Changing a minibinder against the flagellar rod protein FlgC

The target is the flagellar basal-body rod protein FlgC from an unclassified Caulobacter, or possibly one domain of it: MSKIGHGDGGGAAIAASALRAQQGRMRVIAENMANANSTGSTPGAEPYRRQIPVFEVKDLGEGQGVEMSRVRPDPSPFPKAYEPGHPAADAAGYVLTPNVNGLAEGLDMKQAMRAYEANLNVLENLDAMEKSTLSLLDKT

The starting design is a minibinder of 77 residues: LELLEELAEEAEKAIIRLAELAEKAEKKGDDDPETPSITADILQAARFMVRVWMRLQRLIARKRKRKKKKKDDDDDD

Backbone model:
Amino acid sequence: MSKIGHGDGGGAAIAASALRAQQGRMRVIAENMANANSTGSTPGAEPYRRQIPVFEVKDLGEGQGVEMSRVRPDPSPFPKAYEPGHPAADAAGYVLTPNVNGLAEGLDMKQAMRAYEANLNVLENLDAMEKSTLSLLDKT
Amino acid sequence: LELLEELAEEAEKAIIRLAELAEKAEKKGDDDPETPSITADILQAARFMVRVWMRLQRLIARKRKRKKKKKDDDDDD
């Protein structure tokens, strides 16, 4: 009699939850990067506001994973740039620009890619362990 | 196996979205000296996701082969 869930492992589910979370993080970072210069269309209009992923613990039954449950806006102030001819320039000639730092986002992207790869390595190792276990059982 | 197939499908969608965002970044920032760096970083992430997708496909193939072999052994009673 085979046990339900045996061999499907909570470890694979935990790693998968982390992969999904890091993929969502990468998407949010890329959205921030792509909108780093997305200013408003009218005088004094708000530009794109940086989005921050929120991660929460997810109970998977056999262990605790993570999920990116939502995003929240970055409350930091918008920088101002002097561009008096710009459609979004105020009466003083200043345009509000996104609160996105391209270098910081690029570093966060590299970190997210490394974390994704680490969790994929876990899945590959679990697959290798499953193969070794099945090979041993076949010899009996 | 369903889990790995779901992850691969999600990775494929991420590749498409990252490519779209890189195009948006290039389009928005033709006059900005930072635009080529931003676009390159997003494209690097897209290429990373292609490599990840390929690794996931290899895992799926290995698991399908083992599942098929197990099924054949059960039939050989």
């Amino acid at each position: 009699m085979s046990k339900i869930g045996h061999g499907d492992g909570g470890g694979a589910a935990i790693a998968a939850s982390a992969l999904r979370a890091q993929q969502g993080r990468m998407r949010v970072i890329a959205e921030n990067m792509a909108n780093a210069n997305s200013t408003g269309s009218t005088p004094g209009a708000e530009p794109y506001r940086r989005q921050i992923p929120v991660f929460e613990v997810k109970d998977l039954g056999e262990g605790q994973g993570v999920e990116m449950s939502r995003v929240r806006p970055d409350p930091s102030p918008f920088p101002k740039a002097y561009e008096p001819g710009h459609p979004a320039a105020d009466a003083a000639g200043y345009v509000l620009t996104p609160n996105v730092n391209g270098l910081a986002e690029g570093l966060d992207m590299k970190q997210a890619m490394r974390a994704y790869e680490a969790n994929l390595n876990v899945l590959e190792n679990l697959d290798a362990m499953e193969k070794s276990t099945l090979s041993l059982l076949d010899k009996t | 196996l369903e889990l790995l197939e779901e992850l691969a499908e999600e990775a494929e969608k991420a590749i498409i979205r990252l490519a779209e965002l890189a195009e948006k970044a290039e389009k928005k920032g033709d006059d900005d000296p930072e635009t080529p760096s931003i676009t390159a970083d997003i494209l690097q992430a897209a290429r990373f996701m292609v490599r990840v997708w390929m690794r996931l496909q290899r895992l799926i193939a290995r698991k399908r082969k083992r599942k098929k072999k197990k099924k054949d052994d059960d039939d050989d009673d």

The site lies mostly along two helical stretches of the target, roughly Ala12 to Asn35 and Gly102 to Leu134. It mixes nonpolar side chains, such as Met26, Met33, Tyr116 and Leu120, with charged ones, such as Arg20, Glu117, Glu124, Asp127 and Glu130. The binder meets it with two helices joined by a loop.

None of these binders has been made or assayed, so every structure and outcome here is a computed prediction. Each candidate is built on the best design so far, called the reference, and compared with it.

The first candidate changes Arg66 to Asn in the binder's second helix, and the modelled interface deteriorates. Arginine forms salt bridges with the target's Asp127 and Glu130, whereas the shorter, uncharged asparagine holds no lasting contact. The binder's Arg62 also ends up near the target's Lys131, a like charge. Losing a positive partner for the acidic pair is the likely cost, and the starting design remains the reference.

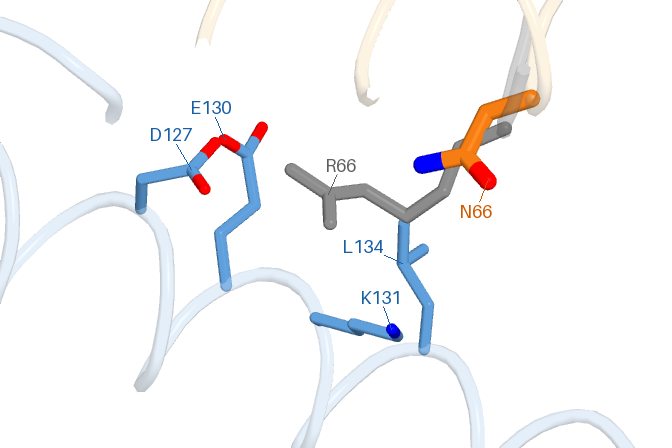
Arg66 to Asn near the target's Asp127, Glu130, Lys131 and Leu134, with the old side chain in gray, the new one in orange and target residues in blue. Only one of the repeated predictions is pictured each time, with dashes for its possible hydrogen bonds; some don't hold up in repeat predictions, and the text doesn't count them.

Changing Lys28 to Ile, Phe48 to Val and Leu59 to Phe together lowers predicted affinity. Phe48, in the second helix, rests against the target's Met26, Met113, Tyr116 and Glu117, and the smaller valine reaches only Met113 and Glu117. Position 28 stays marginal, and position 59 keeps the same partners. Despite some new packing nearby, the binder loses Glu10's backbone hydrogen bond to the target's Gln23 and Arg55's salt bridge to Glu117. Removing the ring at 48 is a plausible cause, though it is not tested alone. All three changes are dropped.

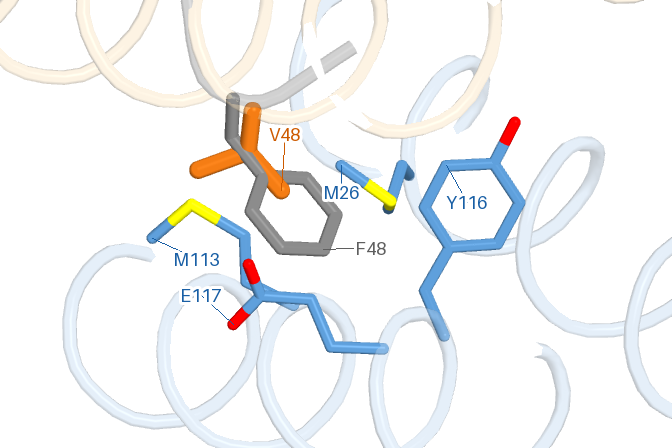
Phe48 to Val, with the target's Met26, Met113, Tyr116 and Glu117.

Leu3 to Met with Asp32 to Lys is predicted to be beneficial. Near the start of the first helix, methionine covers the target's Ala12 and Ala16, just as leucine does. In the binder's loop, aspartate's hydrogen bond to the target's Asn37 gives way to a lysine that lies against Asn37 and forms a salt bridge with Glu83. That new charge pair is the more visible gain, but either change could contribute. Both enter the reference.

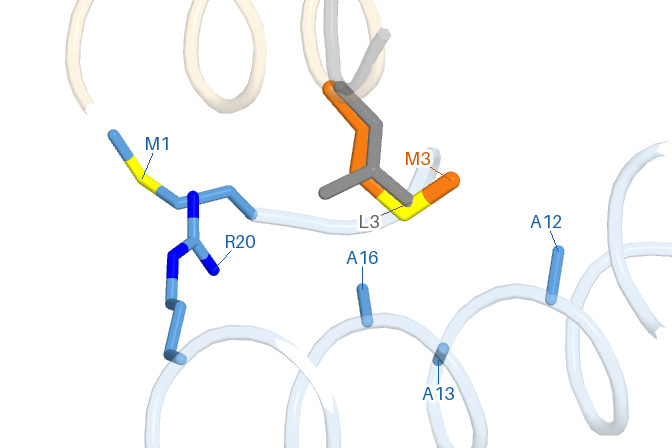
Leu3 to Met, with the target's Met1, Ala12, Ala13, Ala16 and Arg20.

With Gln44 to Asn, Phe48 to Tyr and Leu59 to Ile, the modelled interaction gets much weaker. Tyrosine gains a hydrogen bond to the target's Glu117 but, like valine earlier, loses Met26 and Tyr116. Position 44 remains peripheral, and isoleucine keeps leucine's partners. Farther off, the binder's Glu10 and Ala14 lose contacts with the target's Gln23, and Lys32 loses Glu83. The hydroxyl may pull the ring out of its nonpolar seat, although the accompanying changes prevent a firm assignment. The reference stands.

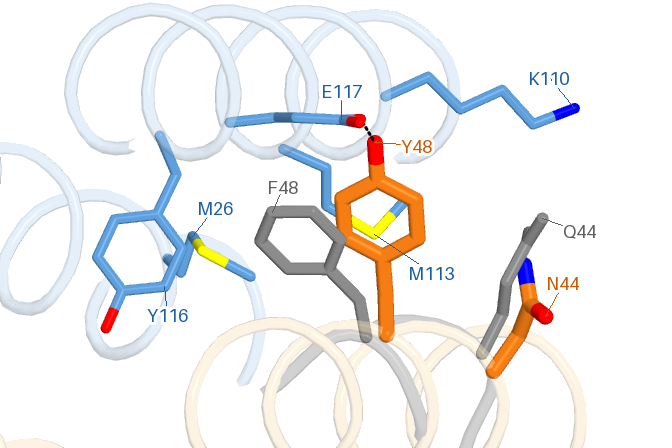
Phe48 to Tyr and Gln44 to Asn, with the target's Met26, Lys110, Met113, Tyr116 and Glu117.

Leu4 to Tyr, in the first helix, is favored by the calculation. Leucine only grazes the target's Leu123, while tyrosine settles against it. The larger ring seems to span a gap and cover exposed nonpolar surface, outweighing the loss of contact between the binder's Leu59 and the target's Glu124. Tyr4 is carried forward.

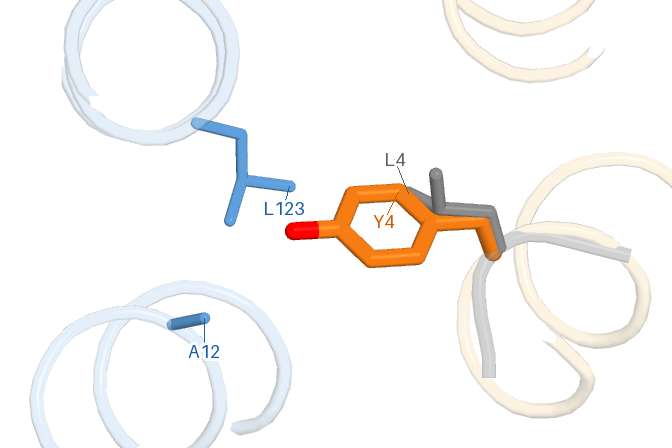
Leu4 to Tyr, with the target's Ala12 and Leu123.

For Arg55 to Lys, in the middle of the second helix, predicted affinity is lower. Arginine bridges to the target's Glu117 and Glu124, hydrogen bonds to Asn121 and lies across Leu120. Lysine retains only Glu117 and Leu120, and a new contact from the binder's Arg66 to the target's Leu134 does not compensate. Charge alone appears insufficient here, since arginine's broad guanidinium group can serve several partners at once. Arg55 stays.

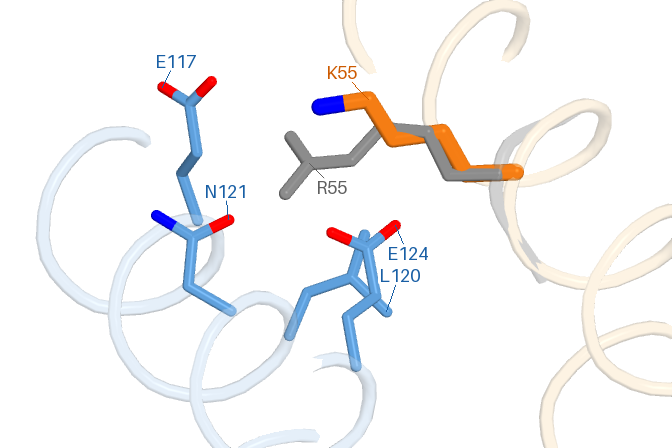
Arg55 to Lys, with the target's Glu117, Leu120, Asn121 and Glu124.

Gln44 to Lys is predicted to be neutral. Glutamine merely brushes the target's Lys110 and Met113, and lysine brushes only Met113. This second-helix position seems too far toward the rim for the added charge to matter, and the change is not kept.

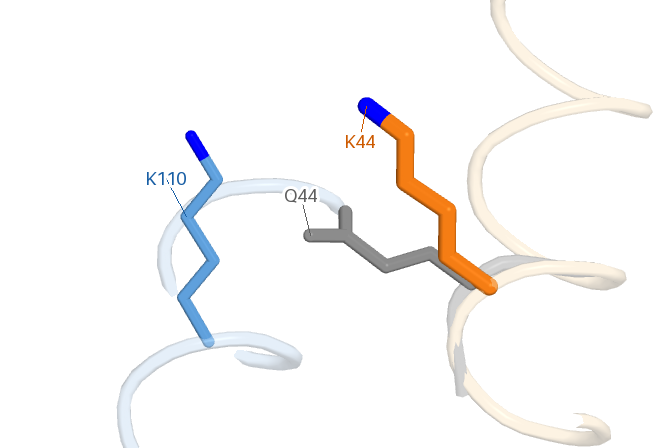
Gln44 to Lys, with the target's Lys110.

Lys63 to Tyr is predicted to be deleterious. Like Arg66 a turn farther along the helix, the lysine pairs with the target's Asp127 and Glu130. Tyrosine finds no stable partner, although the binder's Leu59 regains Glu124. An uncharged ring is apparently a poor substitute for a positive charge over this acidic surface, so Lys63 is retained.

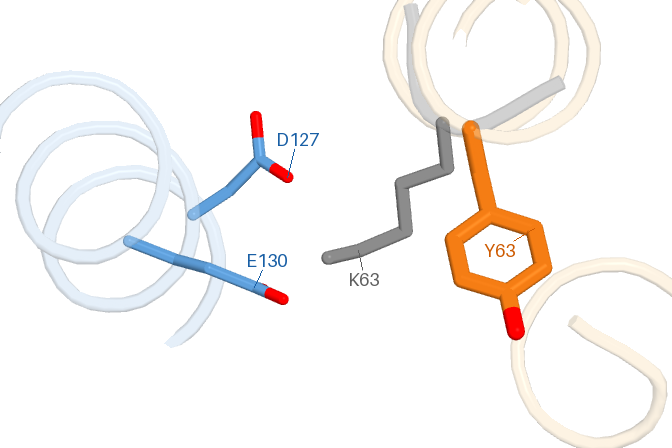
Lys63 to Tyr, with the target's Asp127 and Glu130.

Ile38 to Met leaves predicted affinity about the same. Early in the second helix, both side chains rest on the target's Met33, and methionine also extends to Gly102. Either nonpolar residue seems adequate, and the extra reach brings no evident benefit. The reference keeps isoleucine.

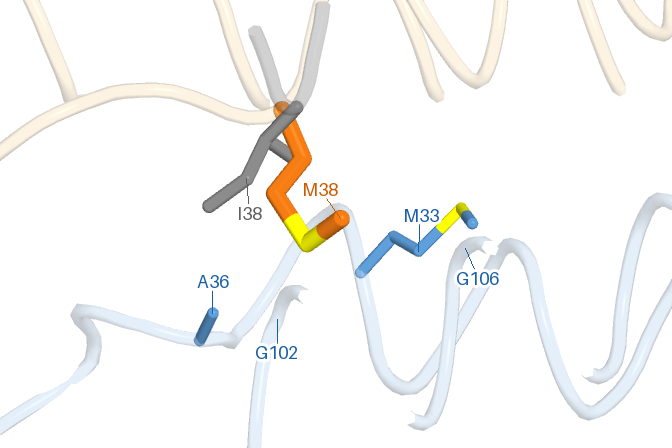
Ile38 to Met, with the target's Met33, Ala36, Gly102 and Gly106.

When Glu34 to Asp, Ala45 to Ile and Arg55 to Leu are combined, the modelled interface deteriorates sharply. Leucine touches the target's Leu120 and Glu124 but can make none of arginine's salt bridges or hydrogen bonds. Isoleucine adds the target's Met26 to alanine's contact with Met109, and aspartate gives up a faint contact with Asn37. The binder gains a little packing at Met3 and Arg66, but Glu10 and Ala14 lose contacts with the target's Gln23, and Lys32 loses Glu83. The earlier lysine result points to position 55, though the bulkier residue at 45 may also shift the binder. None of the changes is kept.

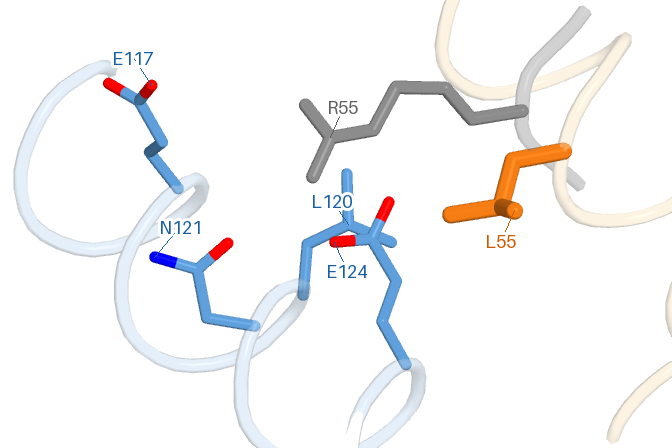
Arg55 to Leu, with the target's Glu117, Leu120, Asn121 and Glu124.

The calculation is indifferent to Lys70 to Leu. Far along the second helix, lysine has no persistent partner and leucine only skims the target's Leu134, which the binder's Arg66 now also contacts. So glancing a contact probably buries little surface, and the reference is unchanged.

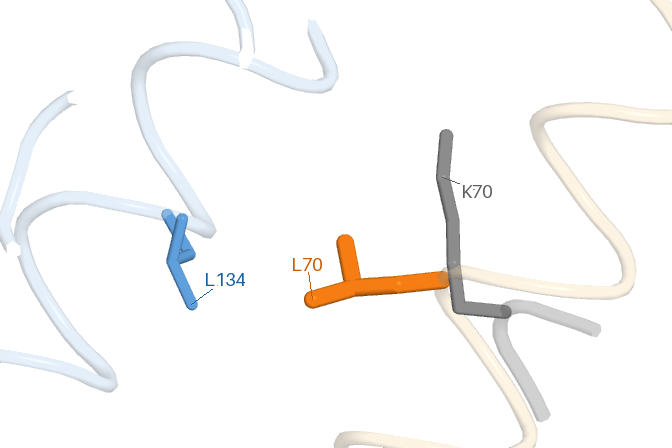
Lys70 to Leu, with the target's Leu134.

Pairing Ile38 to Met with Gln44 to Lys is predicted to be neutral. Methionine again lies on the target's Met33 and Gly102, and lysine again makes only slight contact with Met113. Two individually neutral changes show no hidden benefit together, and neither is adopted.

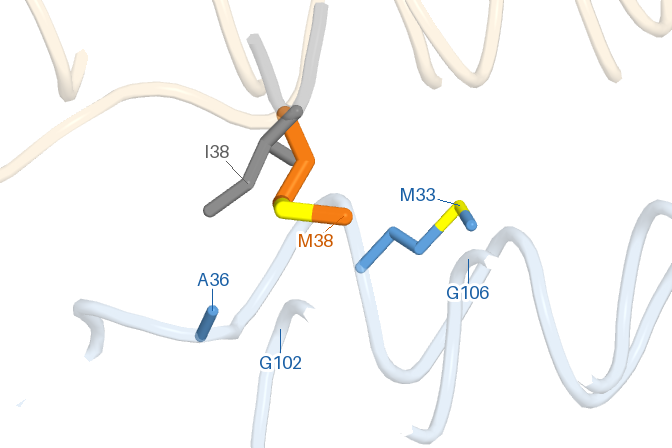
Ile38 to Met, with the target's Met33, Ala36, Gly102 and Gly106.

Met49 to Glu is disfavored by the calculation. From the second helix, methionine fits against the target's Gln23, Met26 and Tyr116, while glutamate keeps only Met26. The binder's Leu59 regains the target's Glu124, but Leu7 loses Leu19 and Glu10 loses its backbone hydrogen bond to Gln23. A charge in this largely nonpolar spot probably sheds water without finding a partner. Met49 stays.

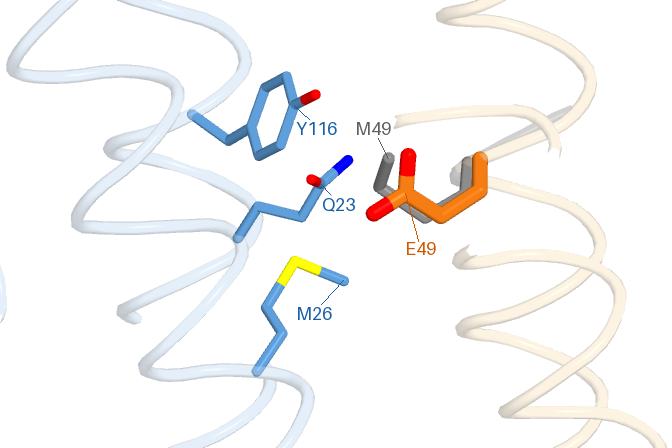
Met49 to Glu, with the target's Gln23, Met26 and Tyr116.

With Ile42 to Trp, Arg62 to His and Arg66 to His, predicted affinity is far lower. In the reference, Ile42 sits on the target's Met33 and Ala34, both arginines pair with Asp127, and Arg66 also pairs with Glu130. The candidate cannot be placed reliably on the target, so its contacts offer no explanation. Tryptophan may be too bulky, and mostly uncharged histidines would be weak partners for acids, but these remain guesses. The changes are discarded.

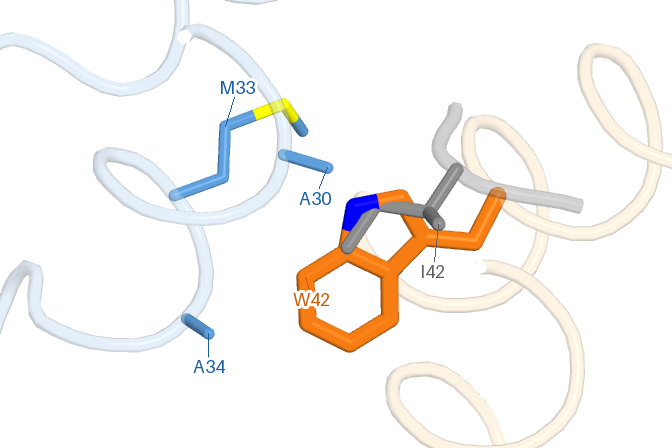
Ile42 to Trp, with the target's Ala30, Met33 and Ala34.

The modelled interaction gets stronger with Ala14 to Phe, Ser37 to Arg and Arg62 to Ser. In the first helix, alanine touches only the target's Gln23, whereas phenylalanine also covers Met26 and Arg27. Arg37 reaches the target's Leu103, where serine had no regular partner, and Ser62 replaces the salt bridge to Asp127 with a hydrogen bond. The binder's Met49 loses the target's Gln23, but Leu59 regains Glu124 and Arg66 packs against Glu130 and Leu134. Broader packing plausibly explains the gain, though no single change can be credited. All three join the reference.

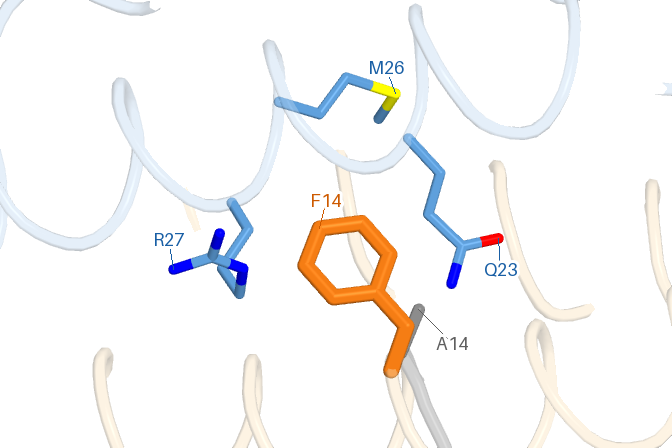
Ala14 to Phe, with the target's Gln23, Met26 and Arg27.

Lys28 to Thr, Glu34 to Asp and Ile38 to Met together leave predicted affinity essentially level. At the end of the first helix, threonine turns lysine's glancing contacts into a hydrogen bond with the backbone of the target's Ala34. Aspartate loses a marginal contact with the target's Asn37, and methionine moves off Met33 onto Ala36 and Gly102. These exchanges may cancel or simply matter little, and the reference stands.

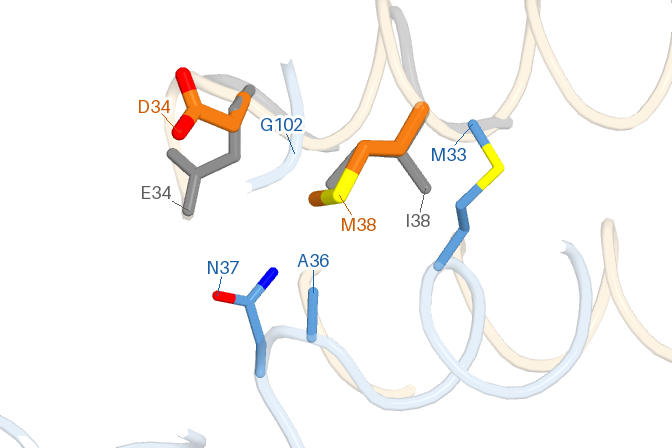
Ile38 to Met and Glu34 to Asp, with the target's Met33, Ala36, Asn37 and Gly102.

The best design overall carries Met3, Tyr4, Phe14, Lys32, Arg37 and Ser62. The calculation strongly favors it over the starting design and models its interface with confidence. Its sequence is: LEMYEELAEEAEKFIIRLAELAEKAEKKGDDKPETPRITADILQAARFMVRVWMRLQRLIASKRKRKKKKKDDDDDD

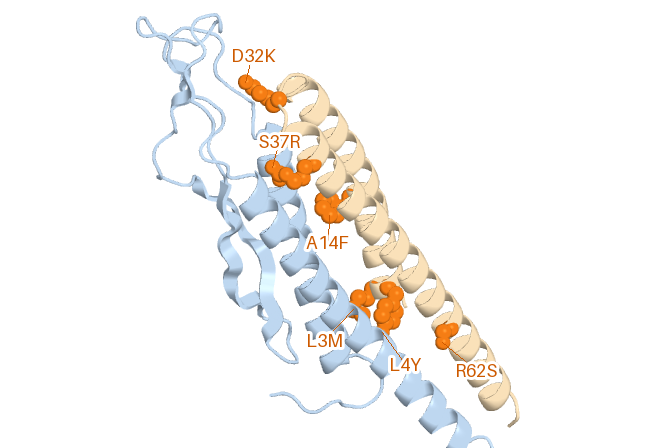
The whole final complex, with the target in pale blue, the binder in pale orange and the side chains that differ from the start as orange spheres.

Against this target, the predictions favor a nonpolar center flanked by well-matched charges. The binder's Phe48 and Met49 cover the target's Met26 and Tyr116, with Ile42, Val52 and Leu56 continuing the packing toward Met33 and Leu120. An aromatic ring at binder position 4 is favored beside the target's Leu123. Phe14, Lys32 and Arg37 add contacts too, though each is supported only as part of a group.

On the target's acidic surface, the predictions favor arginine specifically at binder position 55, facing Glu117, Asn121 and Glu124, and long positive side chains at 63 and 66, facing Asp127 and Glu130. Position 62 can do without its charge, at least in combination, and positions 38, 44 and 70 tolerate the alternatives tried. The calculation disfavors removing the charge at 63 or 66, replacing Arg55 and placing an acid at 49. Replacing Phe48 or enlarging Ile42 also calls for caution, although those changes appear only alongside others.